Mutating a nanobody against a leucine-rich repeat protein

The target, a leucine-rich repeat domain-containing protein from Bacteroidaceae: MKNSKENNNRMNTSIDLSRSETELCSNAFYGNKTVEKVILPDYADTVPANLFKGCINLKEVTLPMDPDIGEAAFEGCKSLTDIHISFYVGSIATNAFRGCRENIRFHADSSGINPKTLKQHIEKELGHSIELYDISGNLVVSTD

The starting nanobody: EVQLVESGGGLVQAGGSLRLSCVASGIIIGNRVLAWYRQPPGNERDWVATIFKDKTYYADSVKGRFTVSRDNAKNTLYLQMNSLEPEDTATYYCWDLQYRIWGQGTLVTVSS

Predicted complex (target, then binder):
Amino acid sequence: MKNSKENNNRMNTSIDLSRSETELCSNAFYGNKTVEKVILPDYADTVPANLFKGCINLKEVTLPMDPDIGEAAFEGCKSLTDIHISFYVGSIATNAFRGCRENIRFHADSSGINPKTLKQHIEKELGHSIELYDISGNLVVSTD
Amino acid sequence: EVQLVESGGGLVQAGGSLRLSCVASGIIIGNRVLAWYRQPPGNERDWVATIFKDKTYYADSVKGRFTVSRDNAKNTLYLQMNSLEPEDTATYYCWDLQYRIWGQGTLVTVSS
């Protein structure tokens, strides 16, 4: 919390935009050092370029249903450990996760698509293997 | 209260076509993530197709043969199944991601 004097000036480190119909602007959270958890609007078509660039305390994000992930969208999110995939993900820009940890856990709420299909797609977009957990919390195992 | 009701199943010869319907009540289907699954006899449910907004997604086994669509005025999800094969024999279910609810299913039998 940036300021914690009585509840009159509360700052949430957790922001839920899931029901927002407002389009996300590029840079909306650029350099925000307060936010730790964000749930993005369910129906947003993109995670815009630079949206969380420099969000050094961001730990957890829930993606829109099927976003394209823009350039540098999570660049410098050094604390990011968990990404929740609400359904699917489209394209992922090559530098979207530059400066992030390599051991980010991906979580599929993917009852609307085969989780192995989702894992293969994300790995193709990222160019490396990932840990994807299904809706039961089990690690999705790819075939050899 | 919230219900999904499938219909349109039946017996069809290989190479034939069927159109399945899933009528929703208690929710507005709108631009929701809605899917078709199928359960072949003695097997687990397999994903078939999904629609979200203007996007559609298909399992490899049905690409080019099946088309998922919706009619928001009728609050109905459709699955057009063409060039049916005996391997398409299954009970077909519609499913809503957000509420995690299933319909009761409609049986499709494809004879050789």
């Amino acid at each position: 919390m940036k300021n914690s004097k009585e509840n009159n000036n509360r700052m949430n480190t957790s922001i839920d935009l899931s029901r927002s119909e407002t389009e996300l602007c590029s840079n909306a959270f650029y350099g925000n050092k307060t936010v730790e958890k964000v749930i993005l609007p369910d129906y947003a078509d993109t995670v815009p370029a630079n949206l969380f660039k420099g969000c050094i305390n961001l730990k957890e994000v829930t993606l829109p249903m099927d976003p394209d992930i823009g350039e540098a969208a999570f660049e410098g999110c050094k604390s990011l450990t968990d990404i929740h995939i609400s359904f699917y993900v489209g394209s992922i820009a090559t530098n979207a996760f530059r400066g992030c940890r390599e051991n980010i856990r991906f979580h599929a709420d993917s009852s609307g698509i085969n989780p192995k299909t989702l894992k293969q797609h994300i790995e193709k977009e990222l160019g490396h293997s990932i840990e994807l957990y299904d809706i039961s919390g089990n690690l999705v195992v790819s075939t050899d | 209260e919230v219900q999904l009701v499938e219909s349109g199943g039946g017996l069809v010869q290989a190479g034939g076509s069927l159109r399945l319907s899933c009528v929703a009540s208690g929710i507005i289907i709108g631009n929701r993530v809605l899917a078709w699954y199928r359960q072949p006899p003695g097997n687990e449910r397999d994903w078939v197709a999904t629609i979200f907004k203007d996007k559609t997604y298909y399992a490899d086994s049905v690409k080019g043969r099946f088309t998922v669509s919706r009619d928001n005025a009728k609050n109905t999800l459709y699955l057009q199944m063409n060039s049916l094969e005996p391997e398409d024999t299954a009970t077909y279910y519609c499913w809503d991601l957000q509420y995690r609810i299933w319909g009761q299913g409609t049986l499709v039998t494809v004879s050789s």

The site is made of target loops. In the binder's CDR2, F52 lies against target Y43, M65 and D66, Y57 rests on target F87 and Y88, and K53 and K55 pair with target D45 and D66. Binder framework residues Y37 and W47 meet the target's S111–N114 stretch. Numbering is sequential along each chain and follows no antibody scheme.

All structures and outcomes here are model predictions, untested by experiment. Each variant is built on the reference, the best design so far, and compared with it.

1. The K53R/Y57P variant is predicted to be a much weaker binder than the reference. It cannot be placed reliably on the target. Arginine keeps the charge that pairs with target D45, but proline removes both the hydrogen bond to target D66 and the ring covering target F87 and Y88. Proline may also distort the backbone, making it the likelier cause.

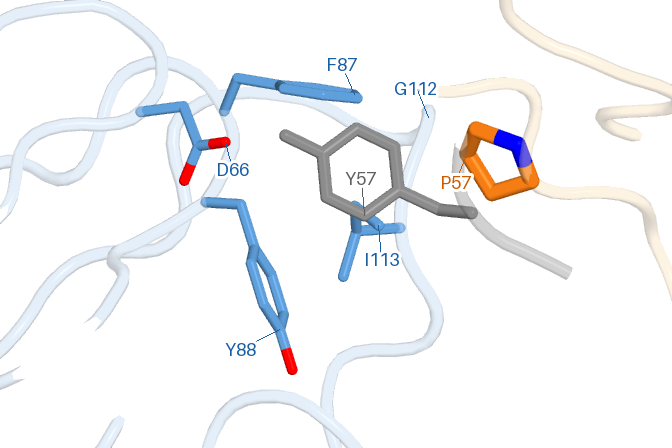
Y57P near target D66, F87 and Y88, with the old side chain gray, the new one orange and target residues blue. Each close-up shows one of several predicted models, with close polar atoms joined by dashes; some don't hold up in repeat predictions, and the text doesn't count them.

2. For variant R32G/L97T, predicted affinity increases relative to the reference. Binder position 32 only grazes target Y43, before and after. L97 lies against target M65, whereas the smaller threonine just brushes target S110–G112. These contacts do not explain the gain. Both mutations are carried forward.

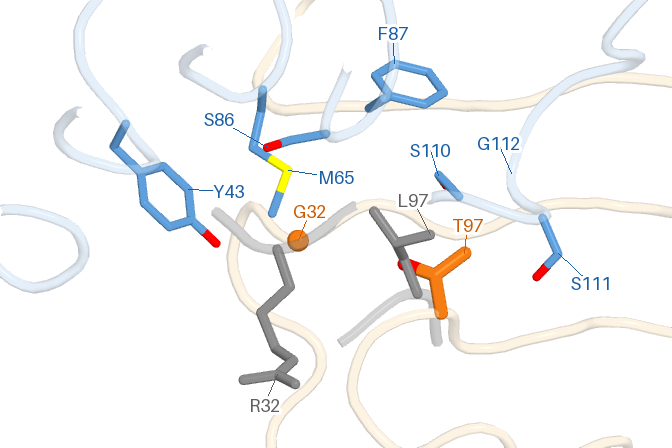
L97T and R32G with target Y43, M65 and S110–G112.

3. The computed outcome for N31T/G32N, compared with the reference, is about even. Both CDR1 positions skim target Y43 with either side chain, so this edge of the interface appears to tolerate small polar residues. The reference stands.

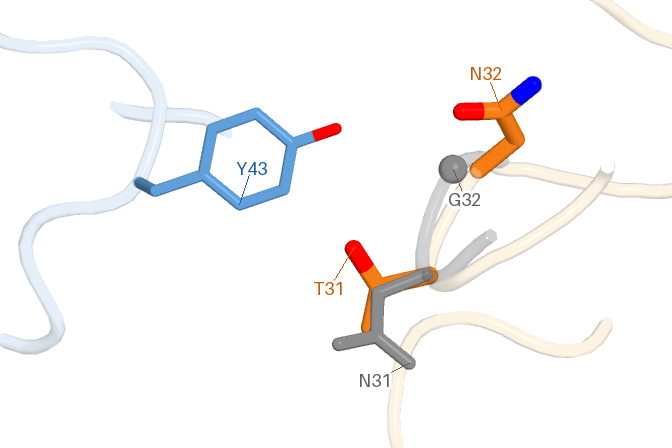
G32N and N31T beside target Y43.

4. The N31G/G32N/F52R variant is expected to bind far less tightly than the reference. Binder F52 nestles among target Y43, M65, D66 and F87. Arginine instead forms a salt bridge with target D45 and hydrogen bonds to the backbone there and at D66. The binder shifts, its CDR1 positions leave target Y43, and its K55 loses target D66. New polar contacts seem a poor exchange for aromatic packing.

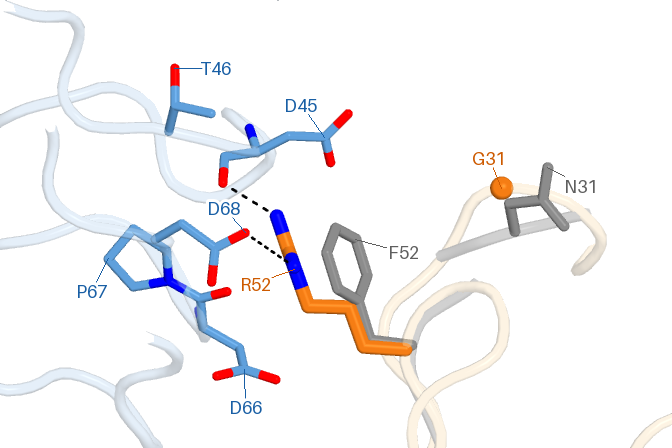
F52R and N31G near target D45 and D66, with the old binder superimposed on the new pose.

5. The F52S/K53P variant is a far weaker binder than the reference in the model. No dependable complex emerges. Serine is too small to fill the phenylalanine's space, while proline gives up the lysine's salt bridge to target D45 and its hydrogen bond to the target Y43 backbone. Either loss could be responsible.

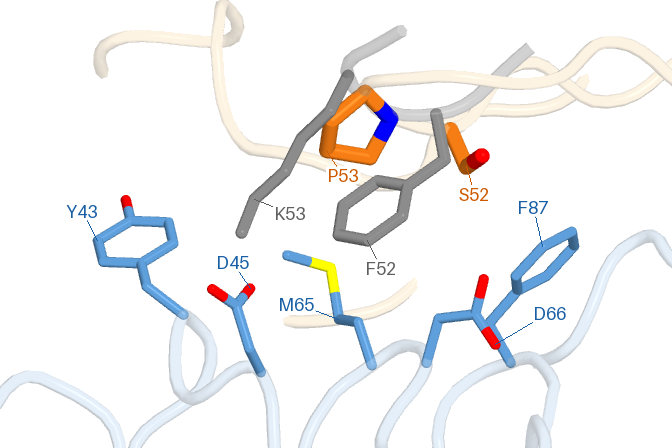
F52S and K53P with target Y43, D45, M65, D66 and F87.

6. For variant F52L/Y57H, predicted affinity falls sharply relative to the reference. Leucine touches target D45 instead of the phenylalanine's partners. Histidine hydrogen-bonds to target D66 and D68 and keeps target Y88, but leaves F87. The binder moves, rearranging its framework contacts. Hydrophobicity at 52 and hydrogen bonding at 57 appear insufficient without the original shapes.

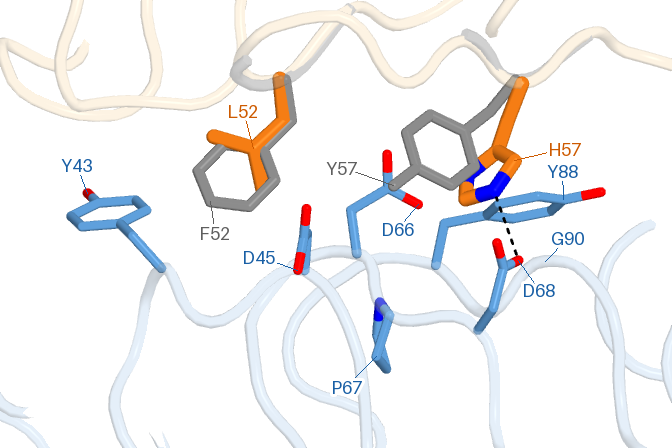
Y57H and F52L near target D45, D66, D68 and Y88, with the old binder superimposed on the new pose.

7. The computed outcome for N31D/V33Y/Y57S, against the reference, is a large loss. The binder's placement becomes uncertain. Serine removes the ring over target F87 and Y88, tyrosine may crowd the spot where binder V33 meets target F87, and aspartate brings negative charge toward an acidic surface. Their effects cannot be separated.

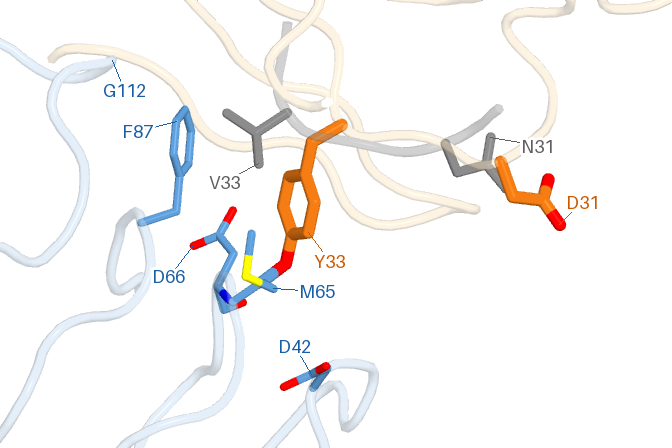
V33Y and N31D with target D42, M65, D66 and F87.

8. The A35S/T50D/F52H variant is expected to bind much less tightly than the reference. The model finds no convincing arrangement. Binder A35 only brushes target G112, but T50 touches target F87 and hydrogen-bonds to the G112 backbone. Burying an aspartate there is probably costly, and histidine offers target M65 a smaller, more polar ring than phenylalanine.

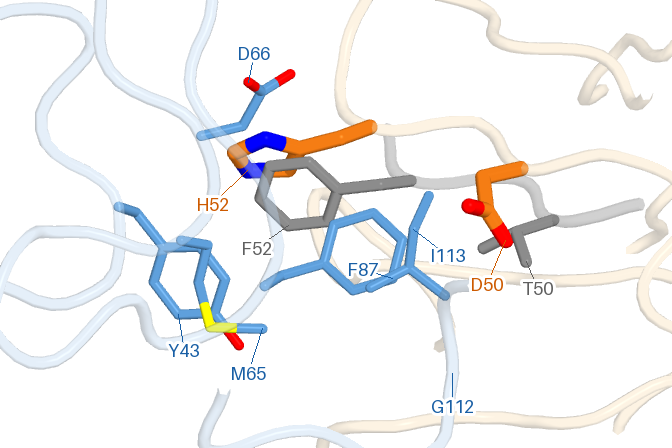
F52H and T50D with target Y43, M65, F87 and G112.

9. The G32S/T50R/Y57L variant is predicted to be a much weaker binder than the reference. Its position on the target is unresolved. Serine alters only a glancing contact, but arginine may be too long for the space between target F87 and G112. Leucine cannot reproduce the tyrosine's hydrogen bond to target D66.

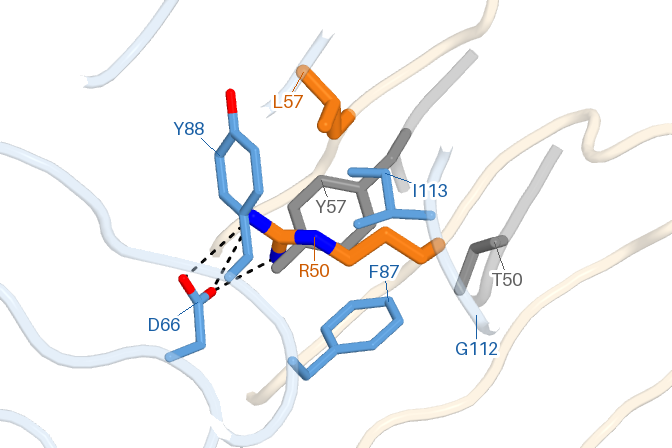
Y57L and T50R with target D66, F87, Y88 and G112.

10. For variant V33I/T97K/R100K, modelled affinity roughly matches the reference. Isoleucine keeps target F87 and adds M65. Binder K97 gains a salt bridge to target D109, hydrogen bonds to nearby backbone and contact with target F87, while K100 remains peripheral. However, binder F52 loses target F87. The added polar bonds may only repay the cost of shedding water, and the reference stands.

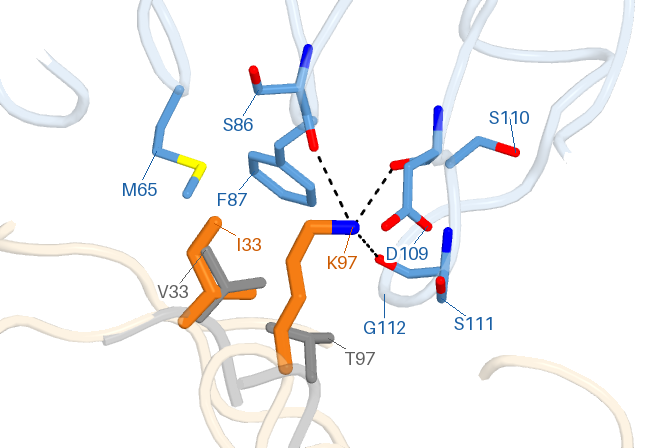
T97K and V33I with target M65, S86, F87, D109 and S111.

11. The computed outcome for G32E/A35T/K55R, against the reference, is a heavy loss. Arginine pairs with target D45 as well as the lysine's partner, D66. Glutamate still only skims target Y43, and threonine loses a faint contact with target G112. Binder T97 reaches target M65, but binder F52 and W95 lose target F87 and S111, respectively. Disturbed packing, or added negative charge near an acidic site, may outweigh the extra salt bridge.

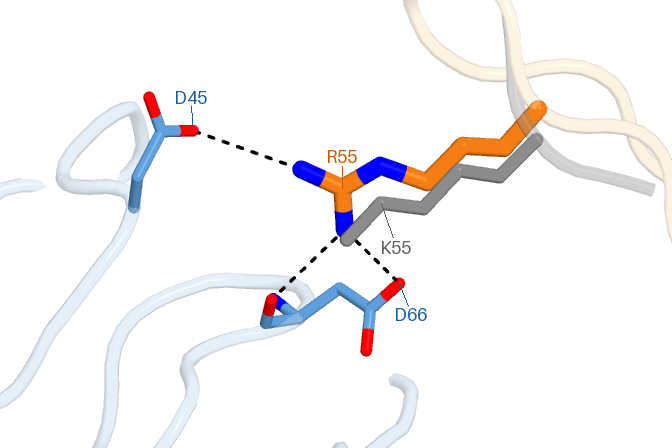
K55R with target D45 and D66.

12. The K53V/Y57W variant should, by prediction, bind far less tightly than the reference. No trustworthy binding mode is found. Valine cannot pair with target D45 as lysine does. Tryptophan remains aromatic, but is bulkier and lacks the hydroxyl that tyrosine can offer target D66.

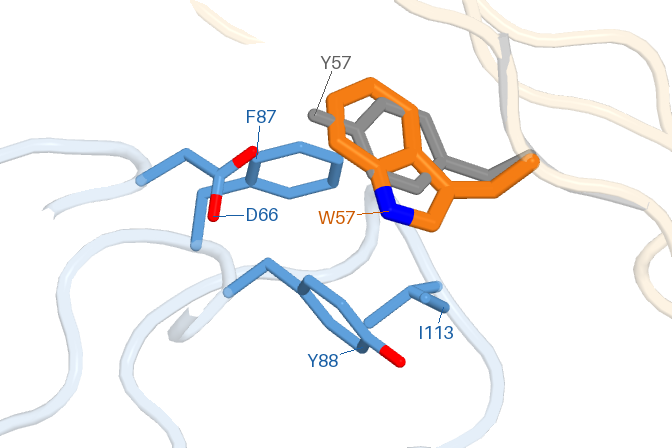
Y57W near target D66, F87, Y88 and I113, with the variant superimposed on the earlier design's pose.

13. The V33M/Y57W/T97P variant is predicted to be a far weaker binder than the reference. Methionine touches target M65 and F87, while proline makes no lasting contact. Tryptophan lies against target D66, F87 and I113, losing the D66 hydrogen bond and the Y88 contact. Binder F52 also loses target F87. With variant 12, this suggests that a larger ring is no substitute for Y57.

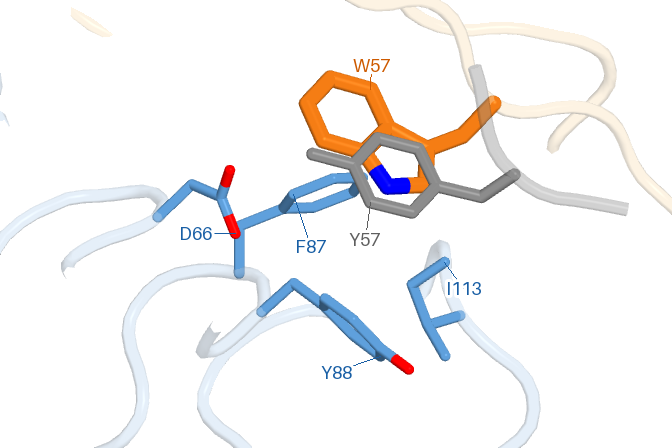
Y57W with target D66, F87, Y88 and I113.

14. For variant G32H/F52Y, predicted affinity rises relative to the reference. Tyrosine preserves the phenylalanine's packing against target Y43, M65, D66 and F87, and its hydroxyl may suit this partly polar setting. Histidine only grazes target Y43, but binder N31 now settles against that ring. Binder W47 loses its hydrogen bond to the target G112 backbone. Neither mutation can be credited alone, and both enter the reference.

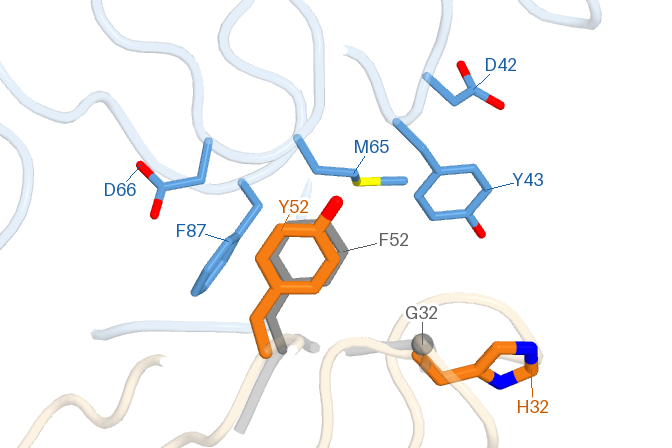
F52Y and G32H with target Y43, M65, D66 and F87.

15. The computed outcome for N31W/Y57N/W95N, against the reference, is a large loss. The binder cannot be docked with any certainty. Asparagines replace the ring covering target F87, Y88 and I113 and the ring against target S111, probably leaving gaps. Tryptophan at 31 adds considerable bulk beside target Y43.

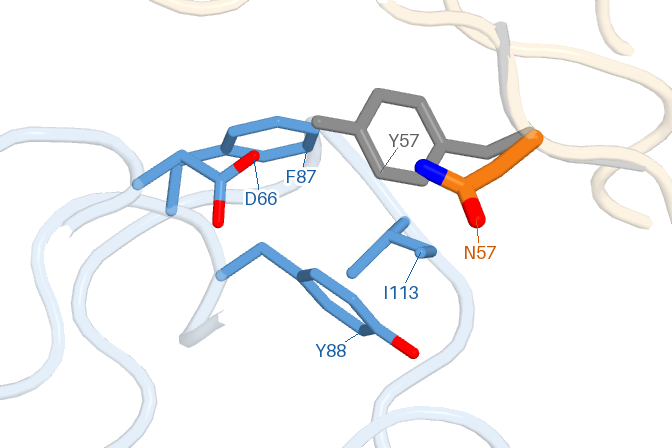
Y57N near target D66, F87, Y88 and I113, with the variant superimposed on the earlier design's pose.

16. The T50N/Y52H variant is expected to bind much less tightly than the reference. The modelled complex is unreliable. Asparagine puts a larger polar group between target F87 and G112, and histidine reduces the aromatic surface against target Y43 and M65. As in variant 8, both positions change, so neither is isolated.

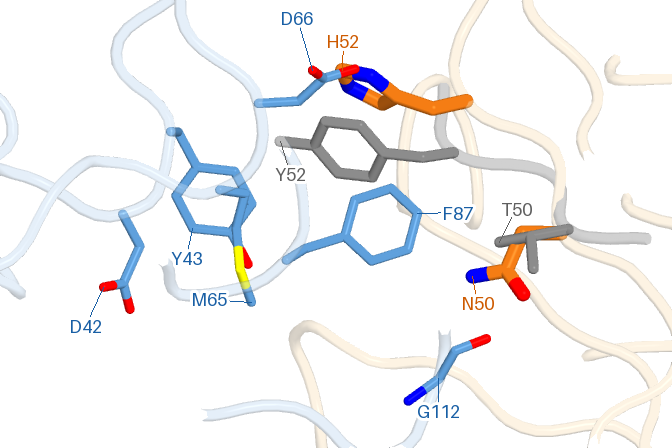
Y52H and T50N with target Y43, M65, F87 and G112.

17. The T50S/T97L/Y99R variant is predicted to be a stronger binder than the reference. Serine retains the threonine's contact with target F87 and its hydrogen bond to the G112 backbone, and binder W47 regains its own bond to that backbone. The restored leucine touches target M65 and F87 as well as the threonine's partner, S110. Neither residue at 99 engages the target steadily. Fuller hydrophobic packing is a plausible explanation, though unproven. All three mutations are kept.

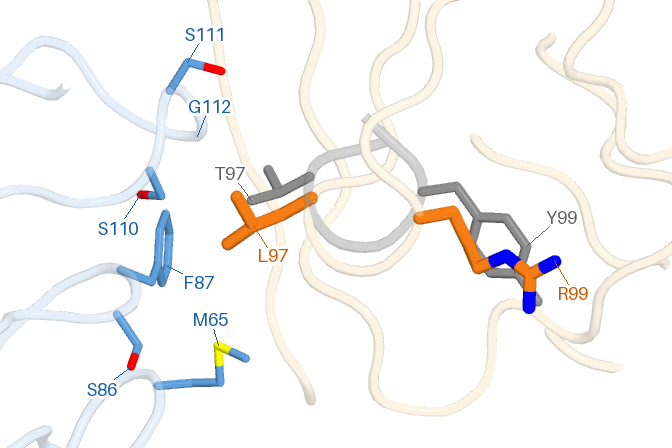
T97L and Y99R with target M65, F87 and S110–G112.

Variant 17 is the best design overall. It differs from the start by R32H/T50S/F52Y/Y99R and is predicted to bind far better, with a confidently modelled interface.

Its sequence: EVQLVESGGGLVQAGGSLRLSCVASGIIIGNHVLAWYRQPPGNERDWVASIYKDKTYYADSVKGRFTVSRDNAKNTLYLQMNSLEPEDTATYYCWDLQRRIWGQGTLVTVSS

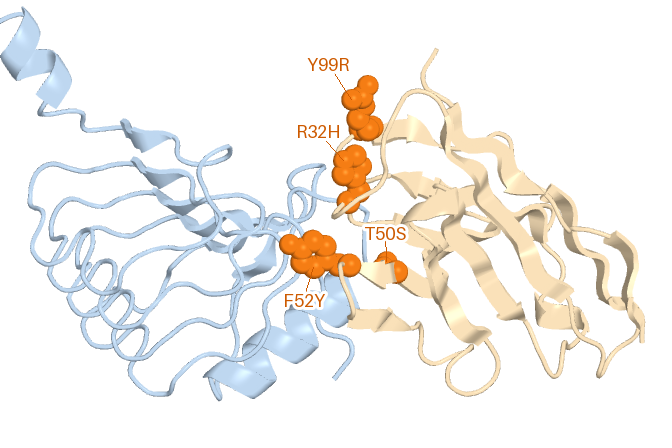
The final complex, with the target pale blue, the binder pale orange and side chains that differ from the start as orange spheres.

The predictions favor a binder that covers the target's hydrophobic M65 and F87 and complements the neighboring acids. CDR2 carries much of this interface. It calls for tyrosine or phenylalanine at 52 against target Y43, M65 and D66, and tyrosine at 57 to bond with target D66 while covering F87 and Y88. Lysines at 53 and 55 pair with target D45 and D66, and a small hydroxyl residue at 50 fits beside target F87 and G112.

Around this core, binder V33 and L97 supply aliphatic packing, although 97 accepts other residues. Binder Y37, W47 and W95 hold the target's S111–N114 stretch, and binder Q98 hydrogen-bonds to target Y43. Binder positions 32 and 99 make little contact and appear more permissive.

The predictions disfavor replacing Y57, K53 or K55, using anything smaller or charged at 52, and enlarging or charging position 50. Every such change came with other mutations, so these cautions are inferences. Extra salt bridges bring no predicted gain in the variants that also lose aromatic packing.